The binder covered the exposed sheet of an HMA domain-containing protein from Paracholeplasma, along with its flanking loops and acidic C-terminal tail. The binder was a 115-residue nanobody, numbered here sequentially along the chain. All structures and outcomes came from computation, and none was tested in an assay.

Target sequence: MFLSIYRIKGIHCGSCISRIEKKALSLGAYKASFDIKEMILKVYYEEVIDNQLFVEEVKSMNYQIDFLASYDEDEIT

Starting nanobody: EVQLVESGGGLVQAGESLRLSCAASGSLAKYPEVGWYRQPPGKQREGVAAIFVIGITAYAESVKGRFAISKANAKNTVYLQMNSLRPEDTAVYYCKVSRRAIDYWGQGTQVTVSS

This is the structural model for those sequences.
């Protein structure tokens, strides 16, 4: 199971949250959720997703997003 | 199953500081995320601060510059240093760790900030 984390800005509503979460799922994520007052987006996936495409699509929705890190949670010890 | 126990809460006056601790029953090093959350009276629980396995931190805008999260893996303990406290910081504070989309929560510690 992999986790990617992003810093995100400009989110103020629940429909905005849902739209971004659905976009992540459409690109192959297993789960997507926001944390820390919608400033952190966590995307969980079992197979590699196109992070660059995801970032570009979220930017096209007029949100600021930066990729911070990706982990293989099975490799953390 | 990891168990988390928070401590360090209490009653303080505005402008004062508190340091919260969260002791884990097992290794914190295996969790990609450790964080602090709070539930103000009559409101939903909200994220306050998180630290990720590579050392990246995130803070709610309302606490940025006043609160600092840190982790001592050798002690299996996470800290929240809370400076310049305000009455709106009054809440039950919870420690959380997450792995594989599963959250593990502590029982919470009360912080009350009087004006």
């Amino acid at each position: 199971m992999f986790l990617s984390i992003y810093r995100i800005k400009g989110i103020h509503c629940g429909s905005c949250i849902s739209r971004i979460e659905k976009k992540a799922l459409s690109l192959g994520a297993y789960k997507a959720s926001f944390d820390i007052k919608e400033m952190i987006l966590k995307v969980y996936y079992e197979e590699v997703i196109d992070n660059q495409l995801f970032v570009e699509e979220v930017k096209s929705m007029n949100y600021q997003i930066d990729f911070l890190a990706s982990y293989d949670e099975d490799e953390i010890t | 199953e990891v168990q988390l126990v928070e401590s360090g809460g209490g009653l303080v006056q505005a402008g004062e500081s508190l340091r919260l601790s969260c002791a884990a029953s097992g290794s914190l090093a295996k969790y990609p995320e450790v964080g602090w959350y709070r539930q103000p009276p009559g409101k939903q629980r909200e994220g306050v601060a998180a630290i990720f396995v590579i050392g990246i931190t995130a803070y709610a805008e309302s606490v940025k510059g006043r609160f600092a999260i840190s982790k001592a893996n050798a002690k299996n303990t996470v800290y929240l240093q809370m400076n310049s406290l305000r009455p709106e910081d009054t809440a039950v504070y919870y420690c959380k760790v997450s792995r594989r989309a599963i959250d593990y929560w502590g029982q919470g510690t009360q912080v009350t900030v009087s004006s």

Each trial was built on the working design and compared with it, and only a predicted improvement replaced it.

Trial 1 was A29→S/V34→G/A58→V. A29 in CDR1 grazed the target's I76 and T77, V34 had no steady contact, and A58 in CDR2 lay against target I36 and I40. With these substitutions, predicted affinity rose, and the variant became the working design. V58 kept the same partners, while the binder's E33 gained a hydrogen bond to target Y44. Valine may have filled the hydrophobic patch more fully, though no substitution was tested alone.

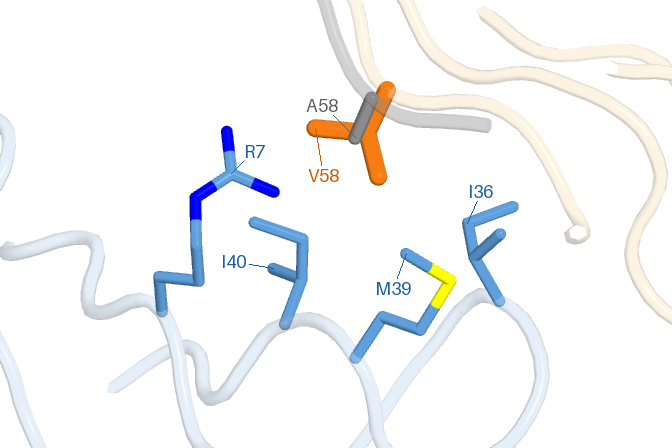
A58→V beside target I36, M39 and I40, with the old side chain gray, the new one orange and target residues blue. Only one of the repeated predictions is pictured each time, with dashes for its possible hydrogen bonds; the text follows the consensus of the predictions, so the two can differ.

Trial 2, V53→F, changed a CDR2 residue resting on target Y71 and I76. The computed binding call was no change. F53 kept both partners and added a backbone hydrogen bond to Y71, but the binder's P32 lost its hold on that tyrosine, so gains and losses may have cancelled.

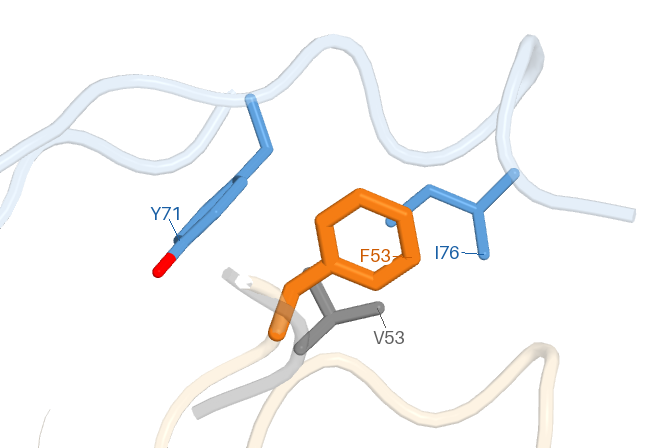
V53→F with target Y71 and I76.

Trial 3, R99→K, replaced a CDR3 arginine that formed a salt bridge with target D74. The prediction: a better binder, which was carried forward. K99 only brushed target E73 and D74, but the binder's F52 gained packing on target L3 and I40, and its R100 paired with the target's E46. The benefit may have come from these neighbours resettling.

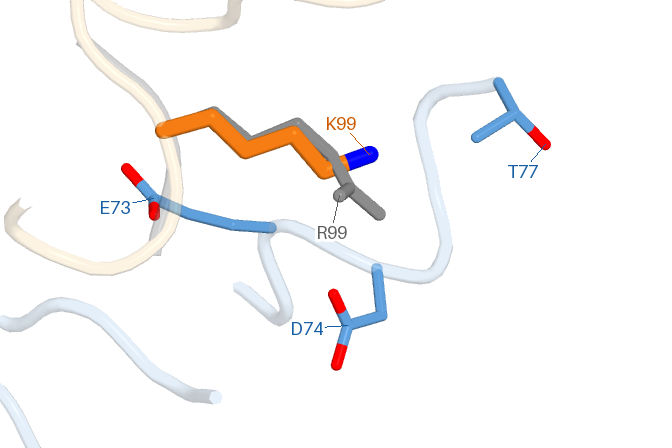
R99→K with target E73, D74 and T77.

Trial 4, V53→I, added a carbon to the side chain lying on target Y71 and I76. The takeaway was that modelled binding deteriorated. I53 touched the same residues, but the binder's F52 lost target L3 and I40. The longer branched side chain may have nudged its neighbour out of place.

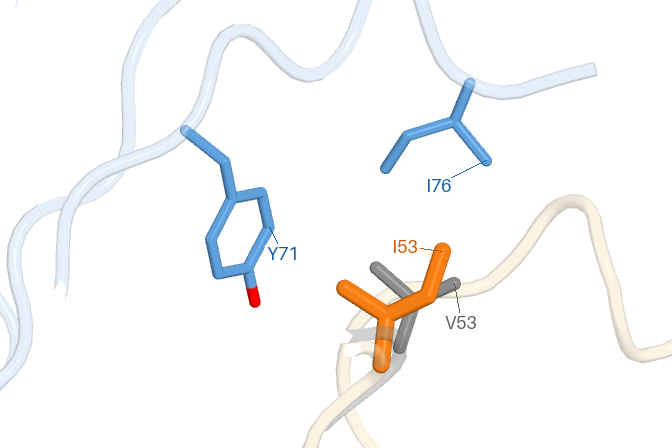
V53→I with target Y71 and I76.

Trial 5 was I54→G/G55→N/K99→R. I54 in CDR2 packed against target A69 and Y71, G55 had no steady partner, and K99 skimmed target E73 and D74. Against the working design, predicted binding was unchanged. Neither G54 nor N55 held the target, while R99 hydrogen-bonded to the E73 backbone. The binder's F52 and V53 made new contacts with Y71, perhaps covering for the missing isoleucine.

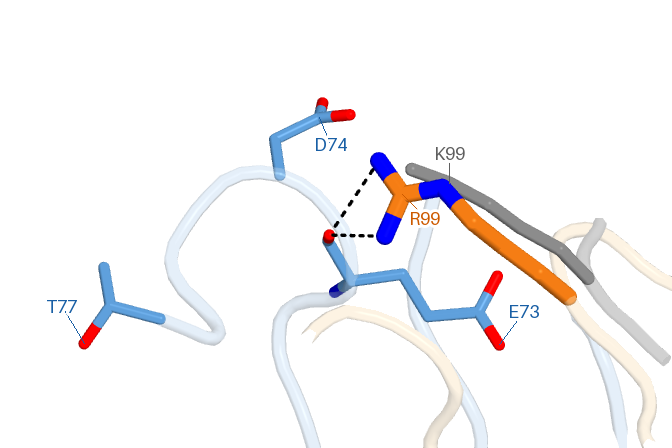
K99→R with target E73, D74 and T77.

Trial 6 was A50→S/I54→S/Y59→L, all in CDR2. A50 sat on target I36, I54 on A69 and Y71, and Y59 lightly touched I36 and M39. The set was annotated as probably neutral for predicted binding. The pose shifted, with S50 hydrogen-bonding to target E38, S54 to Y71, and L59 just reaching E38. The binder's Y37 lost its hydrogen bond to target D35, suggesting an even trade of polar contacts.

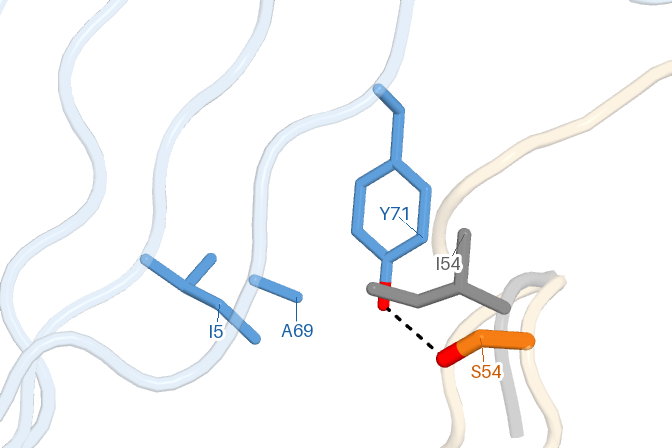
I54→S with target I5, A69 and Y71.

Trial 7 was F52→L/V53→I/K99→N. F52 in CDR2 lay across target L3, I5, I40 and K42, V53 met Y71 and I76, and K99 was at the fringe of E73 and D74. With all three in place, predicted affinity fell sharply. No reliable pose emerged, so contacts could not be read. Losing the aromatic ring was a plausible cause, although V53→I had already been unfavourable alone.

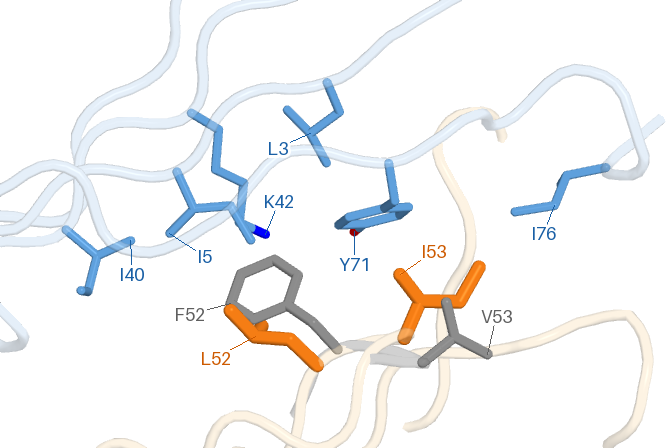
F52→L/V53→I with target L3, I5, I40, K42, Y71 and I76.

Trial 8, A101→S, put a hydroxyl on a CDR3 residue touching target Y44. The computed call was a loss of binding. S101 kept Y44 and added packing and a backbone hydrogen bond with target K31, while the binder's R100 lost its salt bridge to the target's E46. That lost pairing may have outweighed the new contacts.

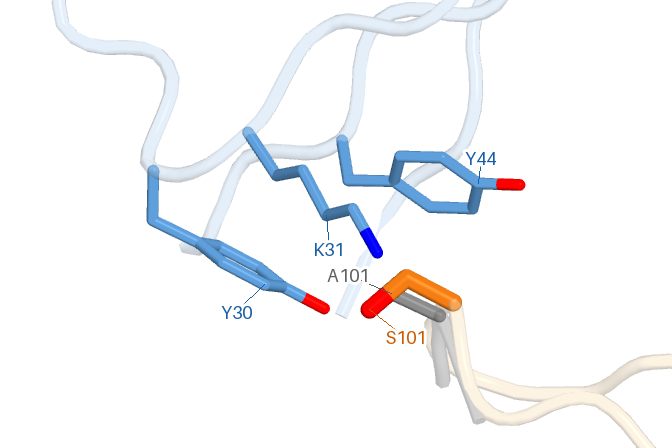
A101→S with target Y30, K31 and Y44.

Trial 9 was S29→I/K96→R/R100→K. S29 grazed target I76, and K96 in CDR3 paired with target D35. R100 packed on target M1, made salt bridges with E46 and D74, and had a backbone hydrogen bond to E73. The modelled result: a worse binder. I29 had no steady contact, R96 kept the D35 pairing, and K100 retained only the backbone bond. Lysine's shorter reach at 100 was a likely contributor, though it was not isolated.

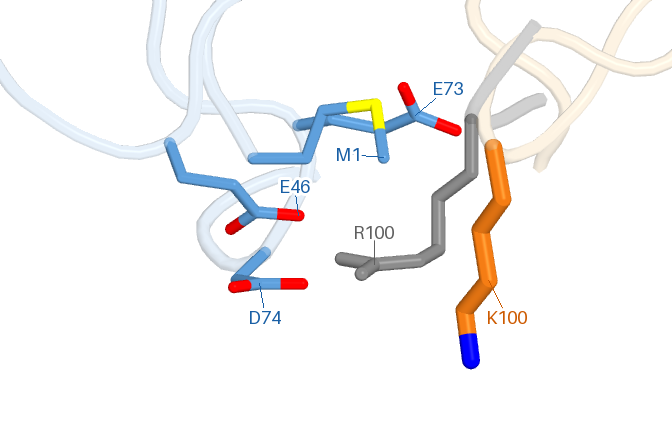
R100→K with target M1, E46, E73 and D74.

Trial 10, A50→R, placed a long, charged side chain where alanine met target I36. The takeaway was weaker predicted binding. R50 formed a salt bridge with target E38 but came close to the like-charged K42, and the binder's E33 lost target L3 and Y44. Repulsion and crowding probably cost more than the salt bridge returned.

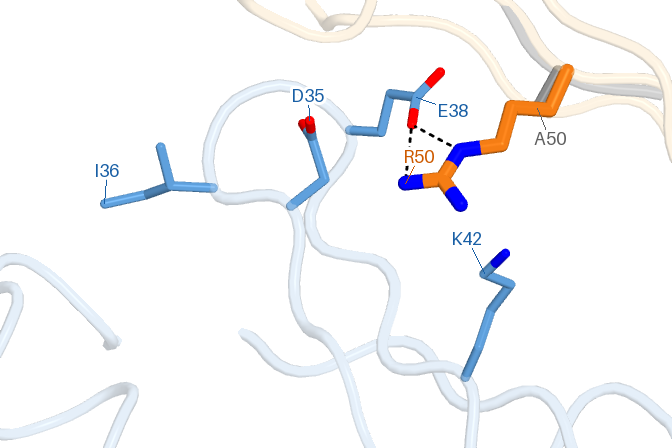
A50→R with target D35, I36, E38 and K42.

Trial 11, F52→M, exchanged the ring spanning target L3, I5, I40 and K42 for a flexible chain. Relative to the working design, this was predicted to leave a far poorer binder. M52 held only I5, while the binder's V53 lost target I76 and its I54 lost A69. The flat ring apparently both covered the sheet and positioned the rest of CDR2.

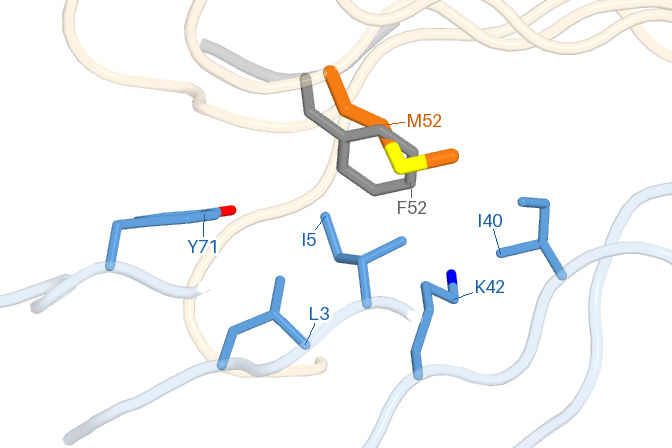
F52→M with target L3, I5, I40, K42 and Y71.

Trial 12, I102→V, shortened a CDR3 residue with no steady target contact. It was marked as probably neutral for modelled binding. V102 also stayed clear of the target, which would explain the indifference.

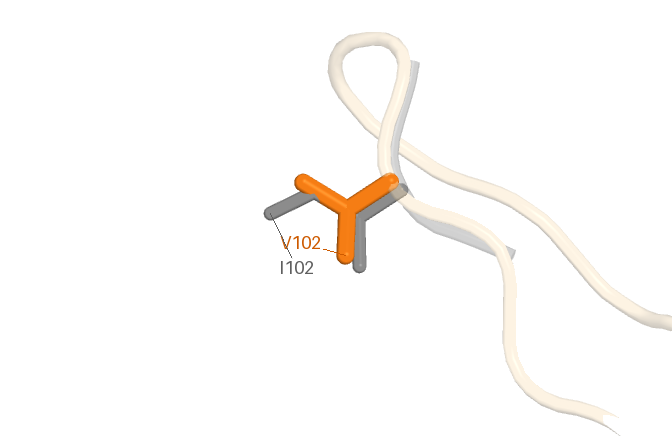
I102→V, with no target residue close enough to be drawn.

Trial 13, I54→D, put an acid where isoleucine packed on target A69 and Y71. With aspartate there, expected affinity rose, and this became the working design. D54 gave up A69 but both hydrogen-bonded to and packed against Y71, and the binder's Y37 gained packing on target I36. A carboxylate may have suited the edge of the tyrosine, although the contacts alone did not settle why.

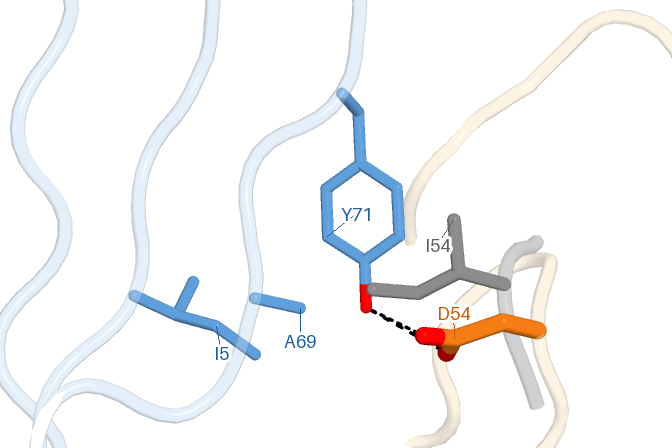
I54→D with target I5, A69 and Y71.

Trial 14, S29→F, replaced a serine that by then hydrogen-bonded to the backbone of target T77. The predicted binding call was a large loss. F29 packed on T77 without that bond, and the binder's V58 lost target M39. A bulky ring seemed a poor substitute for a small polar group at the tail's end.

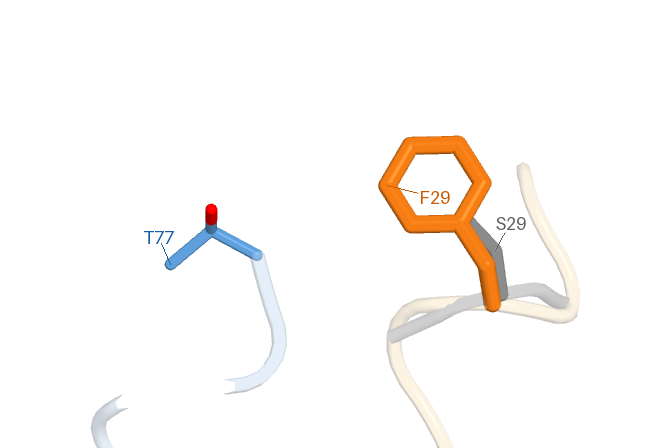
S29→F with target T77.

Trial 15 was Y31→L/D54→A/R100→Y. Y31 in CDR1 brushed target I76, D54 bonded to Y71, and R100 contacted M1 and E73 and paired with D74. The prediction: a much worse binder. L31 and A54 had no steady contacts, and Y100 kept arginine's partners but made a hydrogen bond to D74 in place of the salt bridge. Both the lost Y71 bond and the lost charge pairing could have contributed.

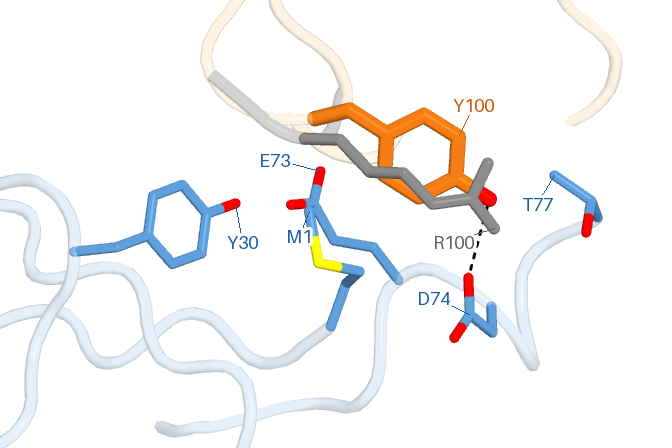
R100→Y with target M1, Y30, E73, D74 and T77.

Trial 16 was K30→L/F52→L/R100→G. K30 in CDR1 grazed target I76, F52 now lay on I5, I40 and Y71, and R100 engaged M1, E73 and D74. The takeaway was that computed binding deteriorated severely. The complex had no dependable pose, plausibly because anchors in CDR2 and CDR3 were removed together.

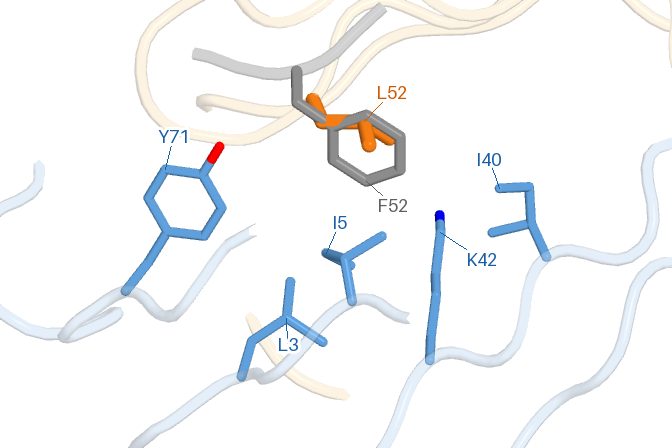
F52→L with target L3, I5, I40, K42 and Y71.

Trial 17 was F52→T/R100→G/A101→L. F52 covered target I5, I40 and Y71, R100 held M1, E73 and D74, and A101 touched Y44. Against the working design, the variant was predicted to bind far more weakly. Its placement was too uncertain to read contacts. The same anchors were missing, so the effect of L101 could not be separated.

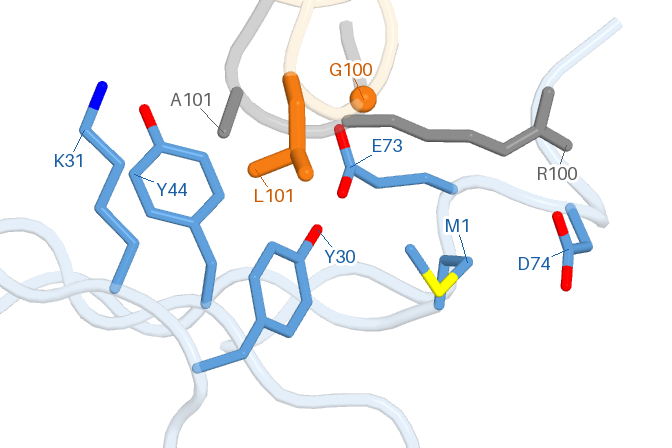
R100→G/A101→L, laid onto the earlier design's pose, with target M1, Y44, E73 and D74.

Trial 18, D54→N, turned the acid that bonded to and packed on target Y71 into an amide. It was annotated as probably a much worse binder in the model. N54 kept those contacts and added a backbone hydrogen bond, yet the binder's V53, I56 and V58 lost target I76, I5 and M39, respectively. The charge may have helped seat CDR2, but the local contacts did not explain so large a drop.

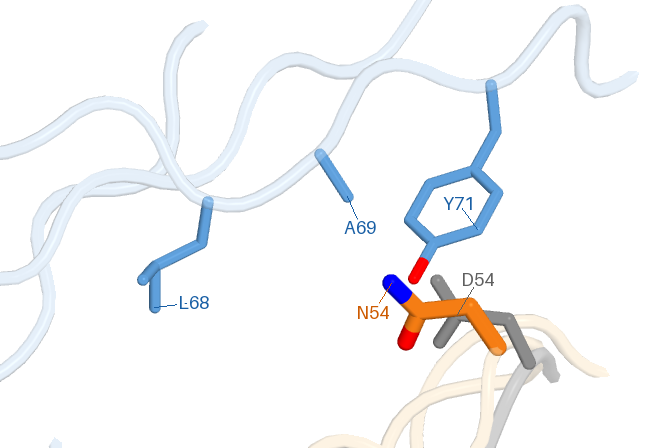
D54→N with target L68, A69 and Y71.

Trial 19 was K30→M/F52→M/V53→W. K30 skimmed target I76, F52 rested on I5, I40 and Y71, and V53 on Y71 and I76. With this set, predicted affinity fell steeply. M30 reached target T77, but M52 lost I40, W53 lost Y71, and the binder's I56 and V58 also shed packing. CDR2 appeared to loosen, much as it had with F52→M alone.

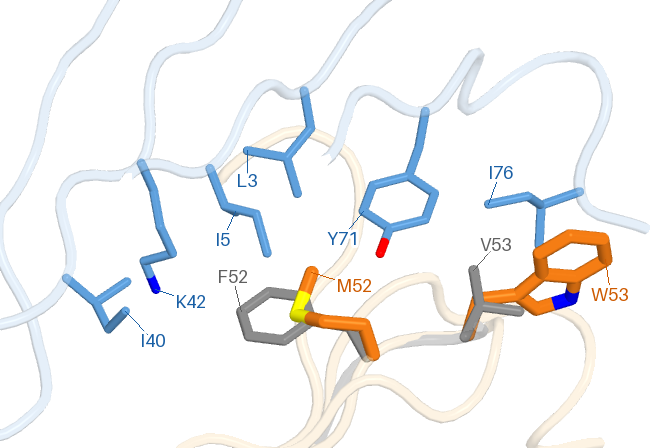
F52→M/V53→W with target L3, I5, I40, K42, Y71 and I76.

The best design overall came from trial 13 and carried A29→S/V34→G/I54→D/A58→V/R99→K. It had a confidently modelled interface and was predicted to bind far better than the starting nanobody.

Final nanobody: EVQLVESGGGLVQAGESLRLSCAASGSLSKYPEGGWYRQPPGKQREGVAAIFVDGITVYAESVKGRFAISKANAKNTVYLQMNSLRPEDTAVYYCKVSKRAIDYWGQGTQVTVSS

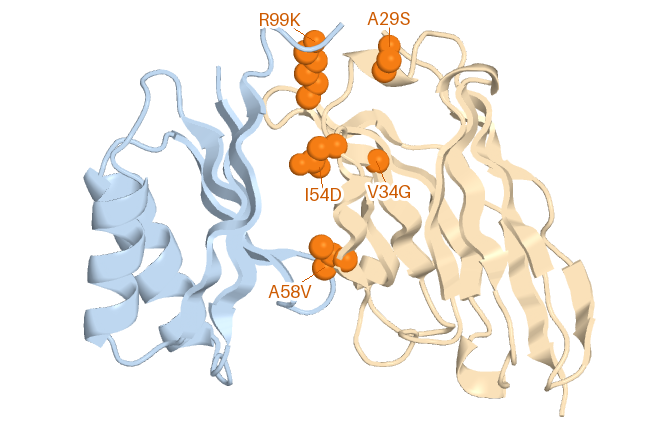
The final complex, with the target pale blue, the binder pale orange and the side chains that differ from the start as orange spheres.

For this target, the predictions favoured a hydrophobic CDR2 across the sheet. Phenylalanine at binder position 52 covered target I5, I40 and Y71, and every variant lacking it fared far worse. Around it, the favoured residues were valine at 53, a small side chain at 50, isoleucine at 56, and valine at 58 over target I36, M39 and I40. Aspartate at 54 suited target Y71 better than isoleucine or asparagine did.

At the rim, the predictions favoured serine at binder position 29 for the target's T77 backbone, lysine at 99 beside E73, arginine at 100 for D74, and alanine at 101 against Y44. The binder's E33, E46 and K96, all retained from the start, paired with target K42, K37 and D35, respectively. The models argued against bulk at 29, arginine at 50, isoleucine at 53, and assuming that an extra hydrogen bond or salt bridge would help when it disturbed neighbouring contacts.